# Reading an antibody interface on a DUF4357 domain, swap by swap

The target is a DUF4357 domain-containing protein from Lachnospiraceae, and the sequence below may be just one domain of it. The binder is an antibody Fv, a heavy-chain and a light-chain variable domain. Everything here was computed: the structures are models, and the verdicts come from predicted interfaces, not measured affinities.

Target sequence: MRVRLKTRNSNVWAEGVYSKDKFIVKAGGKIRKDFSQHVRGGKAALSYRKNKEYVDGDGNIIKDCEFKSPSTAAQFVTGTSINGMLAWKTKDGKSLKASVAEE

Starting design: VH: QVQLQESGPGLVKPSETLSLTCTVSGYSILHLRRSGWIRQPPGKGLEWIGSIYRSGSTNYNPSLKTRVTISVDTSKNQFSLKLSSVTAADTAVYYCARSLFYESLFSDRPRTRIDIWGQGTMVTVSS VL: QSALTQPPSASGSPGQSVTISCTGTSSDIGDSDSVSWYQQHPGKAPKLMIYEVDMRPSGVPDRFSGSKSGNTASLTVSGLQAEDEADYYCSSLTSSNVVVFGGGTKLTVL

Computed backbone of the complex, before any changes:
Amino acid sequence: MRVRLKTRNSNVWAEGVYSKDKFIVKAGGKIRKDFSQHVRGGKAALSYRKNKEYVDGDGNIIKDCEFKSPSTAAQFVTGTSINGMLAWKTKDGKSLKASVAEE
Amino acid sequence: QVQLQESGPGLVKPSETLSLTCTVSGYSILHLRRSGWIRQPPGKGLEWIGSIYRSGSTNYNPSLKTRVTISVDTSKNQFSLKLSSVTAADTAVYYCARSLFYESLFSDRPRTRIDIWGQGTMVTVSS
Amino acid sequence: QSALTQPPSASGSPGQSVTISCTGTSSDIGDSDSVSWYQQHPGKAPKLMIYEVDMRPSGVPDRFSGSKSGNTASLTVSGLQAEDEADYYCSSLTSSNVVVFGGGTKLTVL
Repeated sequence: MRVRLKTRNSNVWAEGVYSKDKFIVKAGGKIRKDFSQHVRGGKAALSYRKNKEYVDGDGNIIKDCEFKSPSTAAQFVTGTSINGMLAWKTKDGKSLKASVAEE
Repeated sequence: QVQLQESGPGLVKPSETLSLTCTVSGYSILHLRRSGWIRQPPGKGLEWIGSIYRSGSTNYNPSLKTRVTISVDTSKNQFSLKLSSVTAADTAVYYCARSLFYESLFSDRPRTRIDIWGQGTMVTVSS
Repeated sequence: QSALTQPPSASGSPGQSVTISCTGTSSDIGDSDSVSWYQQHPGKAPKLMIYEVDMRPSGVPDRFSGSKSGNTASLTVSGLQAEDEADYYCSSLTSSNVVVFGGGTKLTVL
């Protein structure tokens, strides 16, 4: 399932693929450079953000990043706690939550 | 911090081959998706010469395609430009550059930007 | 070769806004998500100011903004400052993955 996350100001965005057991954030997007120090459970998100193979010094995603959940992937992009099932949208603008509920 | 630096002869004779090297520092060239060359004749605009992908595939400006070769030397963290059969029209500042390049899941066309430029090197074609 | 058309010059007074246009075909601008803008001061390399129509890299002031309508992309510089005096180039990725540039616009701050 192909999805996108884009913040209101358009400076933070990514495209992703949601499948049954993983979420892939595709290269090409941009993360928020600041990461909230109070975000719990963000080990995978923080690990990718600190690895110059995956994220450059300007916050560009330069290699695909794999996560176990949409929420951790959204945290990687936004640098904040966020509900990935609501934040990631399909081409039609539906959330992952809405799209899974229709199955 | 990624830096790009052009090197090569500043003077090339007509009909010979212009040869430039771009040295990449602060980053592995294996992590660059697209590397390329842009030139600017004195007092004129920017002209894209071509790009090379990490795969080794190349894409060249159609107006220069028959004379251009771009290659990568991963062991030296470098990529290079060769432009054959030069004339005075090839006199320009030559920039090497990094391009971010990716396929879009929501568009049939890839997306790109040139986010890091070398400082440029002047090459003059003269007898 | 300028596949994209820009005005050769633009000007404005300090504090004002200036918009620079970049016009191409539907293939080169209208359908392209990879419209970029570069600033070049004399003797310097170009600097990326806007990418993907309206995105700003880190370190670029928010007074630089981009937009696209039909086959015309626009760079708007608000709150003009003396240091904004430079050449500005638009660029796009064509349907054949060729990078094209506009002819450039010299922005003068009066």

Residues are numbered sequentially along each chain, so these are not standard antibody numbers.

The starting design sat mostly on its heavy chain. Within CDR-H3, Tyr102 packed on target Trp13, Ala27 and Gly28, Leu105 and Phe106 covered the strand residues around Arg2 and Glu15, and Arg98 made a salt bridge with target Asp56. CDR-H1 touched the loops near Glu53 and Ile62. The light chain added Glu52 and Met55 from CDR-L2, both against Trp13.

## CDR-H3 Tyr102 and the rim of CDR-H1

The first mutant carried one swap, heavy-chain Y102L. The change was predicted to hurt binding badly, so the starting design remained the current lead. Tyr102 had packed on target Trp13, Ala27 and Gly28, and its side chain hydrogen-bonded to the backbone of Gly28. With leucine there, the model could not place the interface with confidence. Leucine is greasy but has neither ring nor hydroxyl, which probably matters beside a tryptophan.

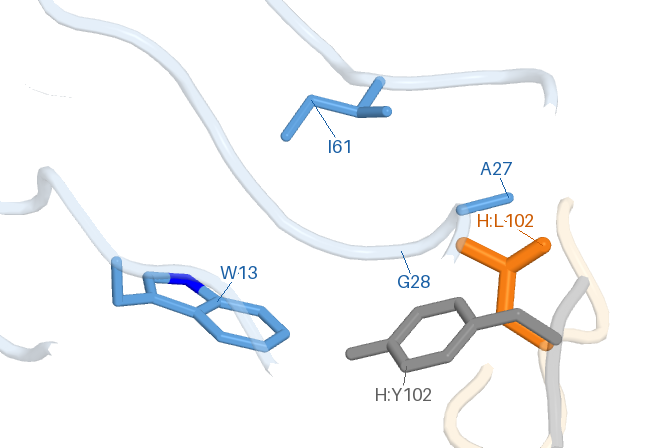
Heavy-chain Y102L, with the old side chain in gray, the new one in orange and target residues Trp13, Ala27, Gly28 and Ile61 in blue. In every panel, a dashed line is a polar contact in that particular model; the description keeps to bonds found in a majority of the models.

Next came a pair, heavy-chain H31Y with light-chain P57M. This mutant was predicted to gain affinity for the target, and it became the current lead. His31, in CDR-H1, had packed only on target Glu53; Tyr31 reached Lys52, Glu53 and Ile62. Light-chain residue 57 merely grazed the target either way. The larger aromatic side chain at 31 plausibly helped, but the two swaps were never separated. Elsewhere, heavy-chain Asp115 picked up a hydrogen bond to Asn60, while Tyr102 lost its bond to the Gly28 backbone.

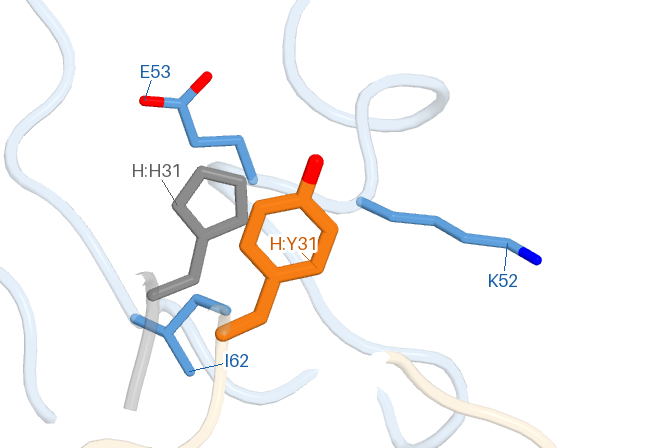
Heavy-chain H31Y beside target residues Lys52, Glu53 and Ile62.

Position 102 came up again in heavy-chain Y102E plus light-chain Y51I. Applied to the current lead, the pair was predicted to disfavor binding strongly, and it was dropped. Tyr102 still packed on Trp13, Ala27 and Gly28, while light-chain Tyr51, a framework residue, packed on Trp13 and hydrogen-bonded to it. Neither replacement was given a trustworthy position. Both swaps removed an aromatic ring near Trp13, a likely cost, though their shares can't be split.

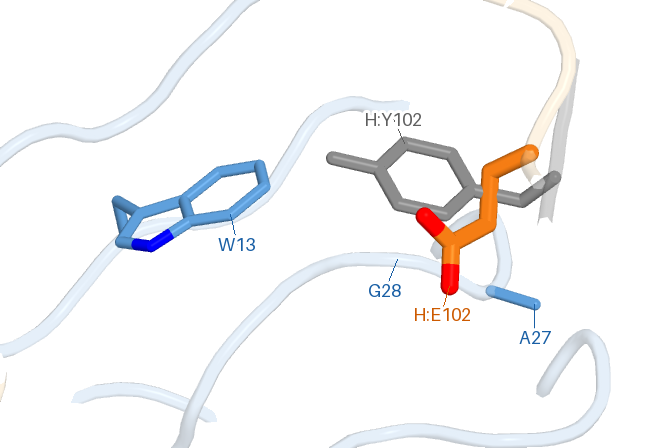
Heavy-chain Y102E beside target residues Trp13, Ala27 and Gly28.

## The CDR-H3 arginines and the strand-facing tip

The next mutant changed three CDR-H3 residues: R98K, L105F and F106M, all heavy-chain. It was predicted to engage the target much less tightly than the current lead, which stayed put. Arg98 had its salt bridge with Asp56. Leu105 packed along Arg2, Glu15, Gly16, Val17 and Lys26, with backbone hydrogen bonds to Arg2 and Glu15, and Phe106 packed on Arg2, Val3, Arg4, Glu15 and Lys91. None of these contacts could be confidently modelled afterwards. Lysine keeps arginine's positive charge, so charge alone doesn't account for the result, and three simultaneous swaps leave the culprit open.

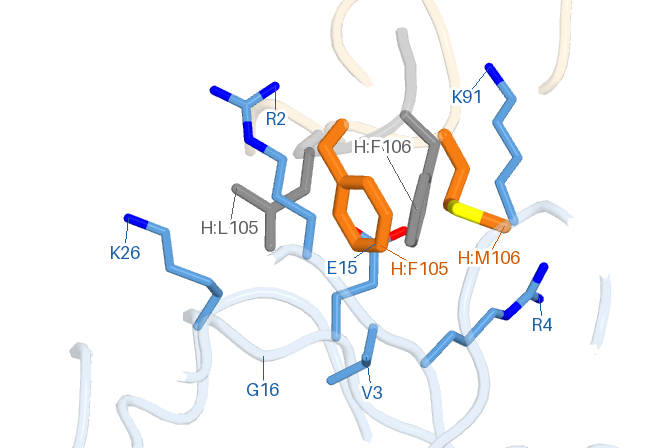
Heavy-chain L105F and F106M beside target residues Arg2, Val3, Arg4, Glu15, Gly16, Lys26 and Lys91.

Then two arginines were changed together, heavy-chain R98S and R113S. Against the current lead, this mutant was predicted to lose on binding by a wide margin, so it was not kept. Arg98 supplied the salt bridge to Asp56, and the Arg113 side chain hydrogen-bonded to Asn60 and to the backbone of Gly28. The model gave no reliable placement for either serine. Serine is short and uncharged, so it probably couldn't replace the link to Asp56, but the role of Arg113 remained unclear.

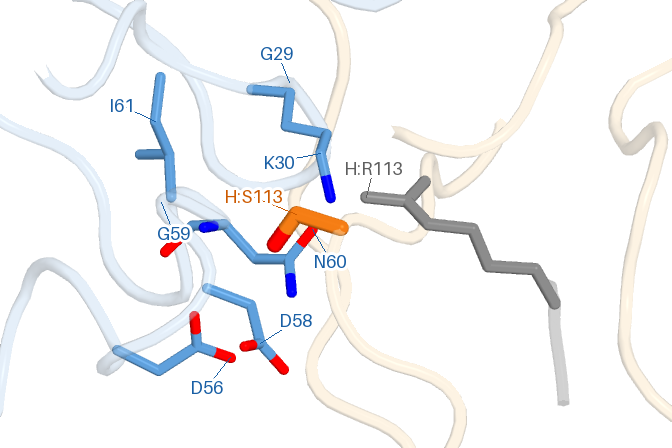
Heavy-chain R113S, laid onto the earlier design's pose, with target residues Gly29, Lys30, Asp56, Asp58, Gly59, Asn60 and Ile61.

Another triple followed: heavy-chain Y102V and R113L, with light-chain D54S. The combined change was predicted to hurt binding severely, and the current lead held. At stake were Tyr102's packing on Trp13, Ala27 and Gly28, Arg113's hydrogen bonds to Asn60 and the Gly28 backbone, and a salt bridge from light-chain Asp54 to target Lys6. No dependable interface was modelled with the replacements. Valine is smaller than tyrosine and has no ring, a plausible part of the problem, but no single swap can be blamed.

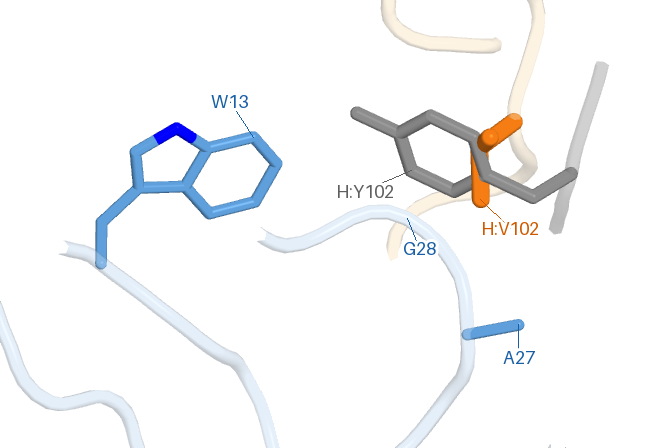
Heavy-chain Y102V beside target residues Trp13, Ala27 and Gly28.

Heavy-chain F106Y was a cleaner test, adding little more than a hydroxyl. This mutant was predicted to lose affinity for the target, plainly but not drastically, and was set aside. Tyr106 kept the packing on Val3, Arg4, Glu15 and Lys91 and gained a hydrogen bond to the backbone of Arg4. It gave up packing on Arg2, and neighboring Ser104 lost its hydrogen bond to Glu15. The new bond apparently didn't make up for what was lost.

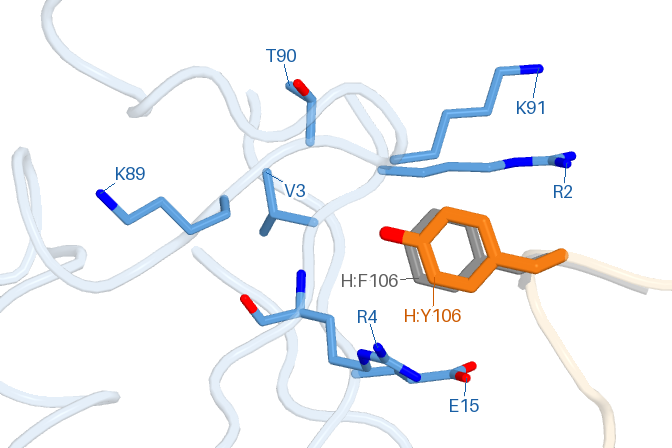
Heavy-chain F106Y beside target residues Arg2, Val3, Arg4, Glu15, Lys89, Thr90 and Lys91.

Heavy-chain S104P was then paired with light-chain S58L. Applied to the current lead, the two were predicted to disfavor binding, and the lead was unchanged. Ser104 had hydrogen-bonded to target Glu15; Pro104 only skimmed it, and Phe106 stopped packing on Glu15 too. On the light chain, Leu58 found new packing on Lys33, and Arg56 gained a backbone hydrogen bond to Asn11. Proline has no side-chain hydroxyl to replace serine's, which may explain the weaker contact with Glu15. How much each swap cost is unknown.

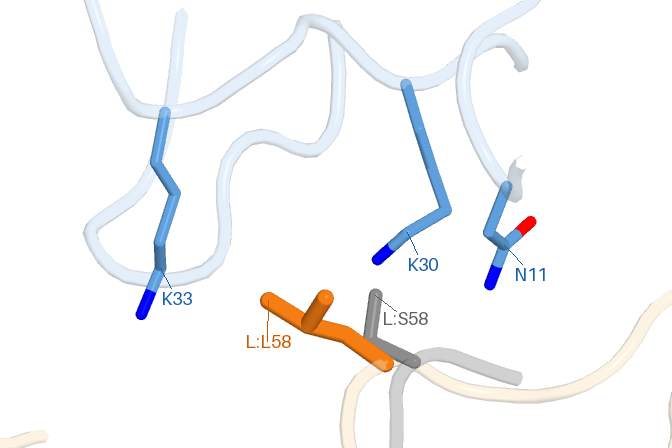
Light-chain S58L beside target residues Asn11, Lys30 and Lys33.

## Light-chain Tyr51 against Trp13

Next were heavy-chain S104E and light-chain Y51H. The mutant bearing both was predicted to engage the target far less tightly than the current lead, and it was rejected. Ser104 had its hydrogen bond to Glu15, and Tyr51 had its packing and hydrogen bond on Trp13. Neither new residue could be positioned with confidence. Glutamate at 104 puts a negative charge near the target's own Glu15, a likely source of repulsion, but the histidine changed at the same time.

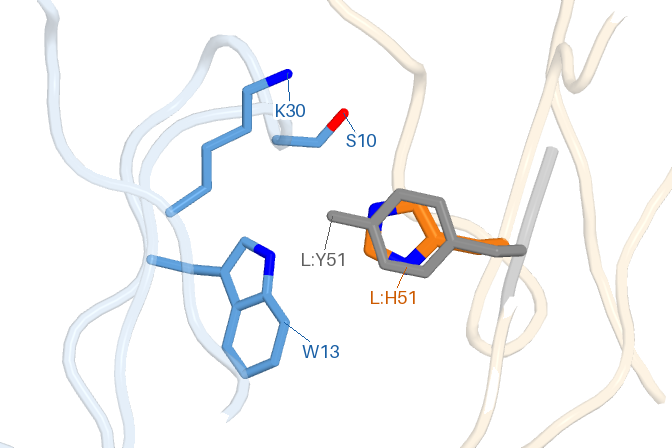
Light-chain Y51H beside target residues Ser10, Trp13 and Lys30.

Light-chain Y51K tested the framework position alone. Against the current lead, it was predicted to lose on binding, by a clear but not extreme margin, so Tyr51 stayed. Lys51 gave up both Trp13 contacts and just brushed Asn11. Two heavy-chain hydrogen bonds vanished as well: Arg113 to the Gly28 backbone and Asp115 to Asn60. Lysine has no aromatic ring to set against a tryptophan, the likeliest reason for the drop.

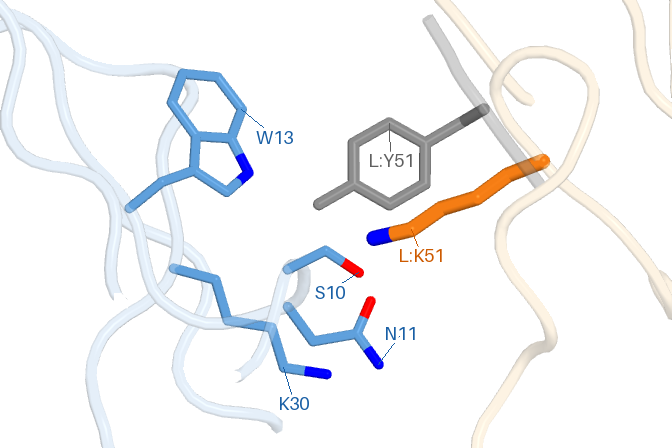
Light-chain Y51K beside target residues Ser10, Asn11, Trp13 and Lys30.

## Heavy-chain residue 33 and the contacts around Asp56 and Asn60

Attention moved to CDR-H1 with heavy-chain R33N. The change was predicted to help binding by a large margin, and it became the current lead. The contacts don't explain why. Arg33's side chain had hydrogen-bonded to the backbone of Ile62, whereas Asn33 scarcely met that residue, and Tyr27 lost its packing on Ile62. On paper that is a net loss.

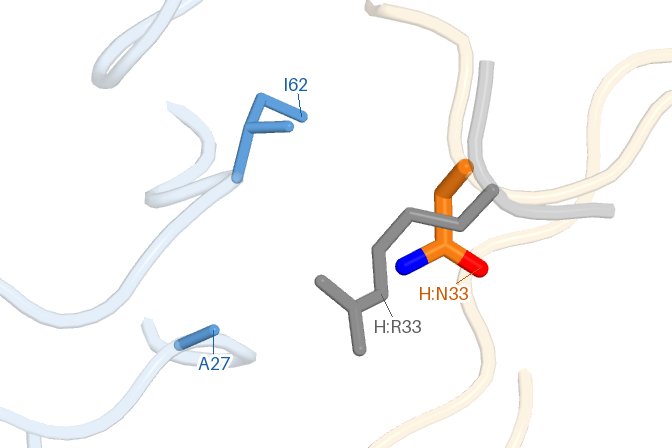
Heavy-chain R33N beside target residues Ala27 and Ile62.

Heavy-chain R98N then put the arginine to a solo test. This mutant was predicted to lose a great deal of affinity for the target, and Arg98 was retained. The salt bridge with Asp56 disappeared, and Asn98 held no steady contact of its own. Tyr102 gained packing on Ala27, evidently not enough to compensate. Asparagine is uncharged, so it can't form a salt bridge with an aspartate, the probable reason here.

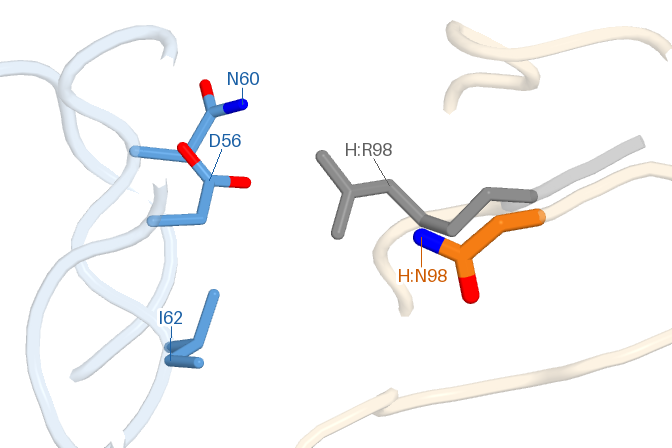
Heavy-chain R98N beside target residues Asp56, Asn60 and Ile62.

Two heavy-chain swaps came next, N33V and L100S. Applied to the current lead, they were predicted to disfavor binding heavily, and neither was adopted. Val33 did pack on Ile62, but Ser100 lost the packing that Leu100 had made on Asn60. Arg98 gained a salt bridge with Asp58, Arg113 ended up near the like-charged Lys30, and light-chain Tyr51 and Glu52 both came off Trp13. Serine's smaller side chain probably explains the missing contact at 100, but not how far the damage spread.

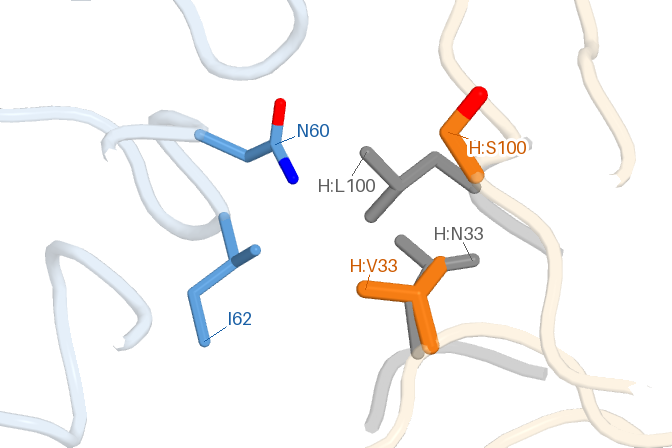
Heavy-chain N33V and L100S beside target residues Asn60 and Ile62.

Light-chain Y51D returned to the framework tyrosine, again alone. The mutant was predicted to engage the target far less tightly than the current lead, which was kept. Asp51 had no lasting contact with the target, so the packing and hydrogen bond on Trp13 were gone. Asp54 gained a salt bridge with Lys6, but that didn't rescue the design. A small, charged side chain is likely a poor stand-in for an aromatic one against Trp13.

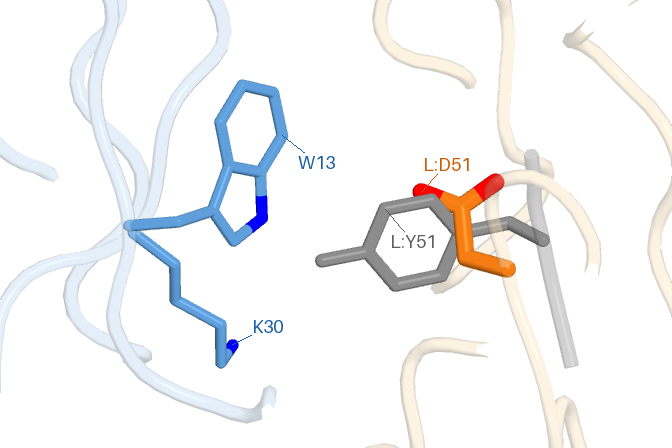
Light-chain Y51D beside target residues Trp13 and Lys30.

## Polar swaps across CDR-H2, CDR-H3 and CDR-L2, and Tyr31 again

The next mutant combined heavy-chain Y53E and L105Q with light-chain M55R. Against the current lead, it was predicted to win on binding, and it took over as lead. Residue 53 had no steady target contact before or after. Gln105 kept its backbone hydrogen bonds to Arg2 and Glu15 and its packing on Arg2, Glu15 and Lys26, giving up Gly16 and Val17. Arg55 dropped Met55's packing on Lys6, kept Trp13, and gained a side-chain hydrogen bond to the backbone of Ser10. Around them, heavy-chain Arg111 packed on Trp13, and light-chain Arg56 and Ser58 gained hydrogen bonds to Ser10 and Asn11. Arginine can hydrogen-bond where methionine's side chain hardly can, which may have helped, but credit belongs to the trio.

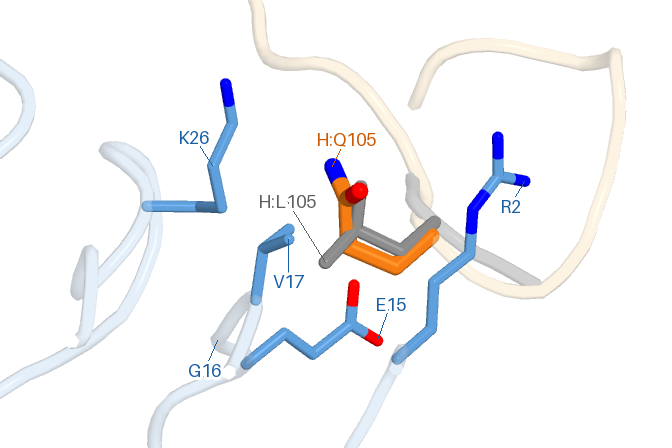
Heavy-chain L105Q beside target residues Arg2, Glu15, Gly16, Val17 and Lys26.

Heavy-chain Y31F removed only the hydroxyl from Tyr31. The change was predicted to be neutral for binding, so the current lead stayed as it was. Phe31 packed on Lys52 and Glu53 just as Tyr31 had. The ring, not the hydroxyl, probably does the work there.

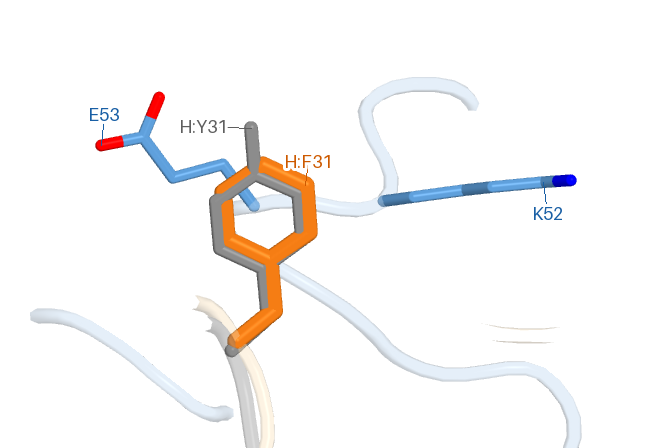
Heavy-chain Y31F beside target residues Lys52 and Glu53.

The overall best was therefore the mutant that brought in Y53E, L105Q and M55R, on top of H31Y, P57M and R33N. It was predicted to bind far better than the starting design.

Final design: VH: QVQLQESGPGLVKPSETLSLTCTVSGYSILYLNRSGWIRQPPGKGLEWIGSIERSGSTNYNPSLKTRVTISVDTSKNQFSLKLSSVTAADTAVYYCARSLFYESQFSDRPRTRIDIWGQGTMVTVSS VL: QSALTQPPSASGSPGQSVTISCTGTSSDIGDSDSVSWYQQHPGKAPKLMIYEVDRRMSGVPDRFSGSKSGNTASLTVSGLQAEDEADYYCSSLTSSNVVVFGGGTKLTVL

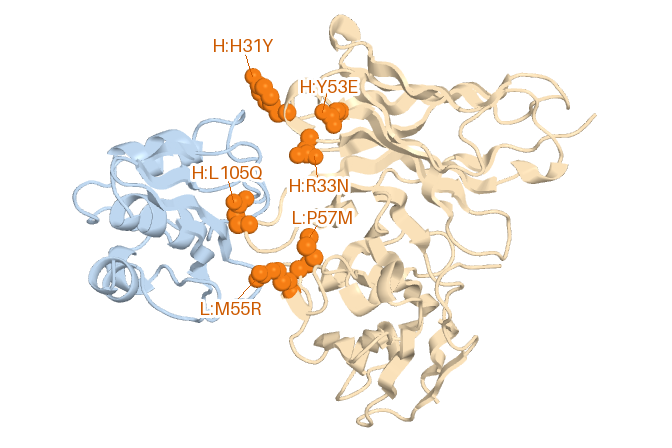
The whole final complex, with the target in pale blue, the binder in pale orange and the side chains that differ from the start as orange spheres.

## What this target wants from a binder

The predictions favored an aromatic clamp on target Trp13. Heavy-chain Tyr102 and light-chain Tyr51 both packed there, and every replacement tried at either position ranked lower. Leucine at 102, and lysine or aspartate at 51, did so on their own; the other replacements came in combinations.

They also favored arginine at heavy-chain 98, facing Asp56. Asparagine alone was very costly there, while lysine and serine were tested only alongside other swaps. Phenylalanine at 106 suited the strand surface better than tyrosine did. Position 105 accepted glutamine as part of a winning trio, perhaps because its backbone hydrogen bonds survived.

In CDR-H1, an aromatic at 31 looked useful, with or without the hydroxyl, and asparagine at 33 was much preferred to arginine for reasons the contacts don't show. In CDR-L2, arginine at 55 is promising but unproven by itself.

As for what to avoid, the predictions disfavored losing the rings against Trp13 or the positive charge facing Asp56. More tentatively, they advise keeping Ser104, Leu100 and Arg113, whose replacements appeared only in losing combinations.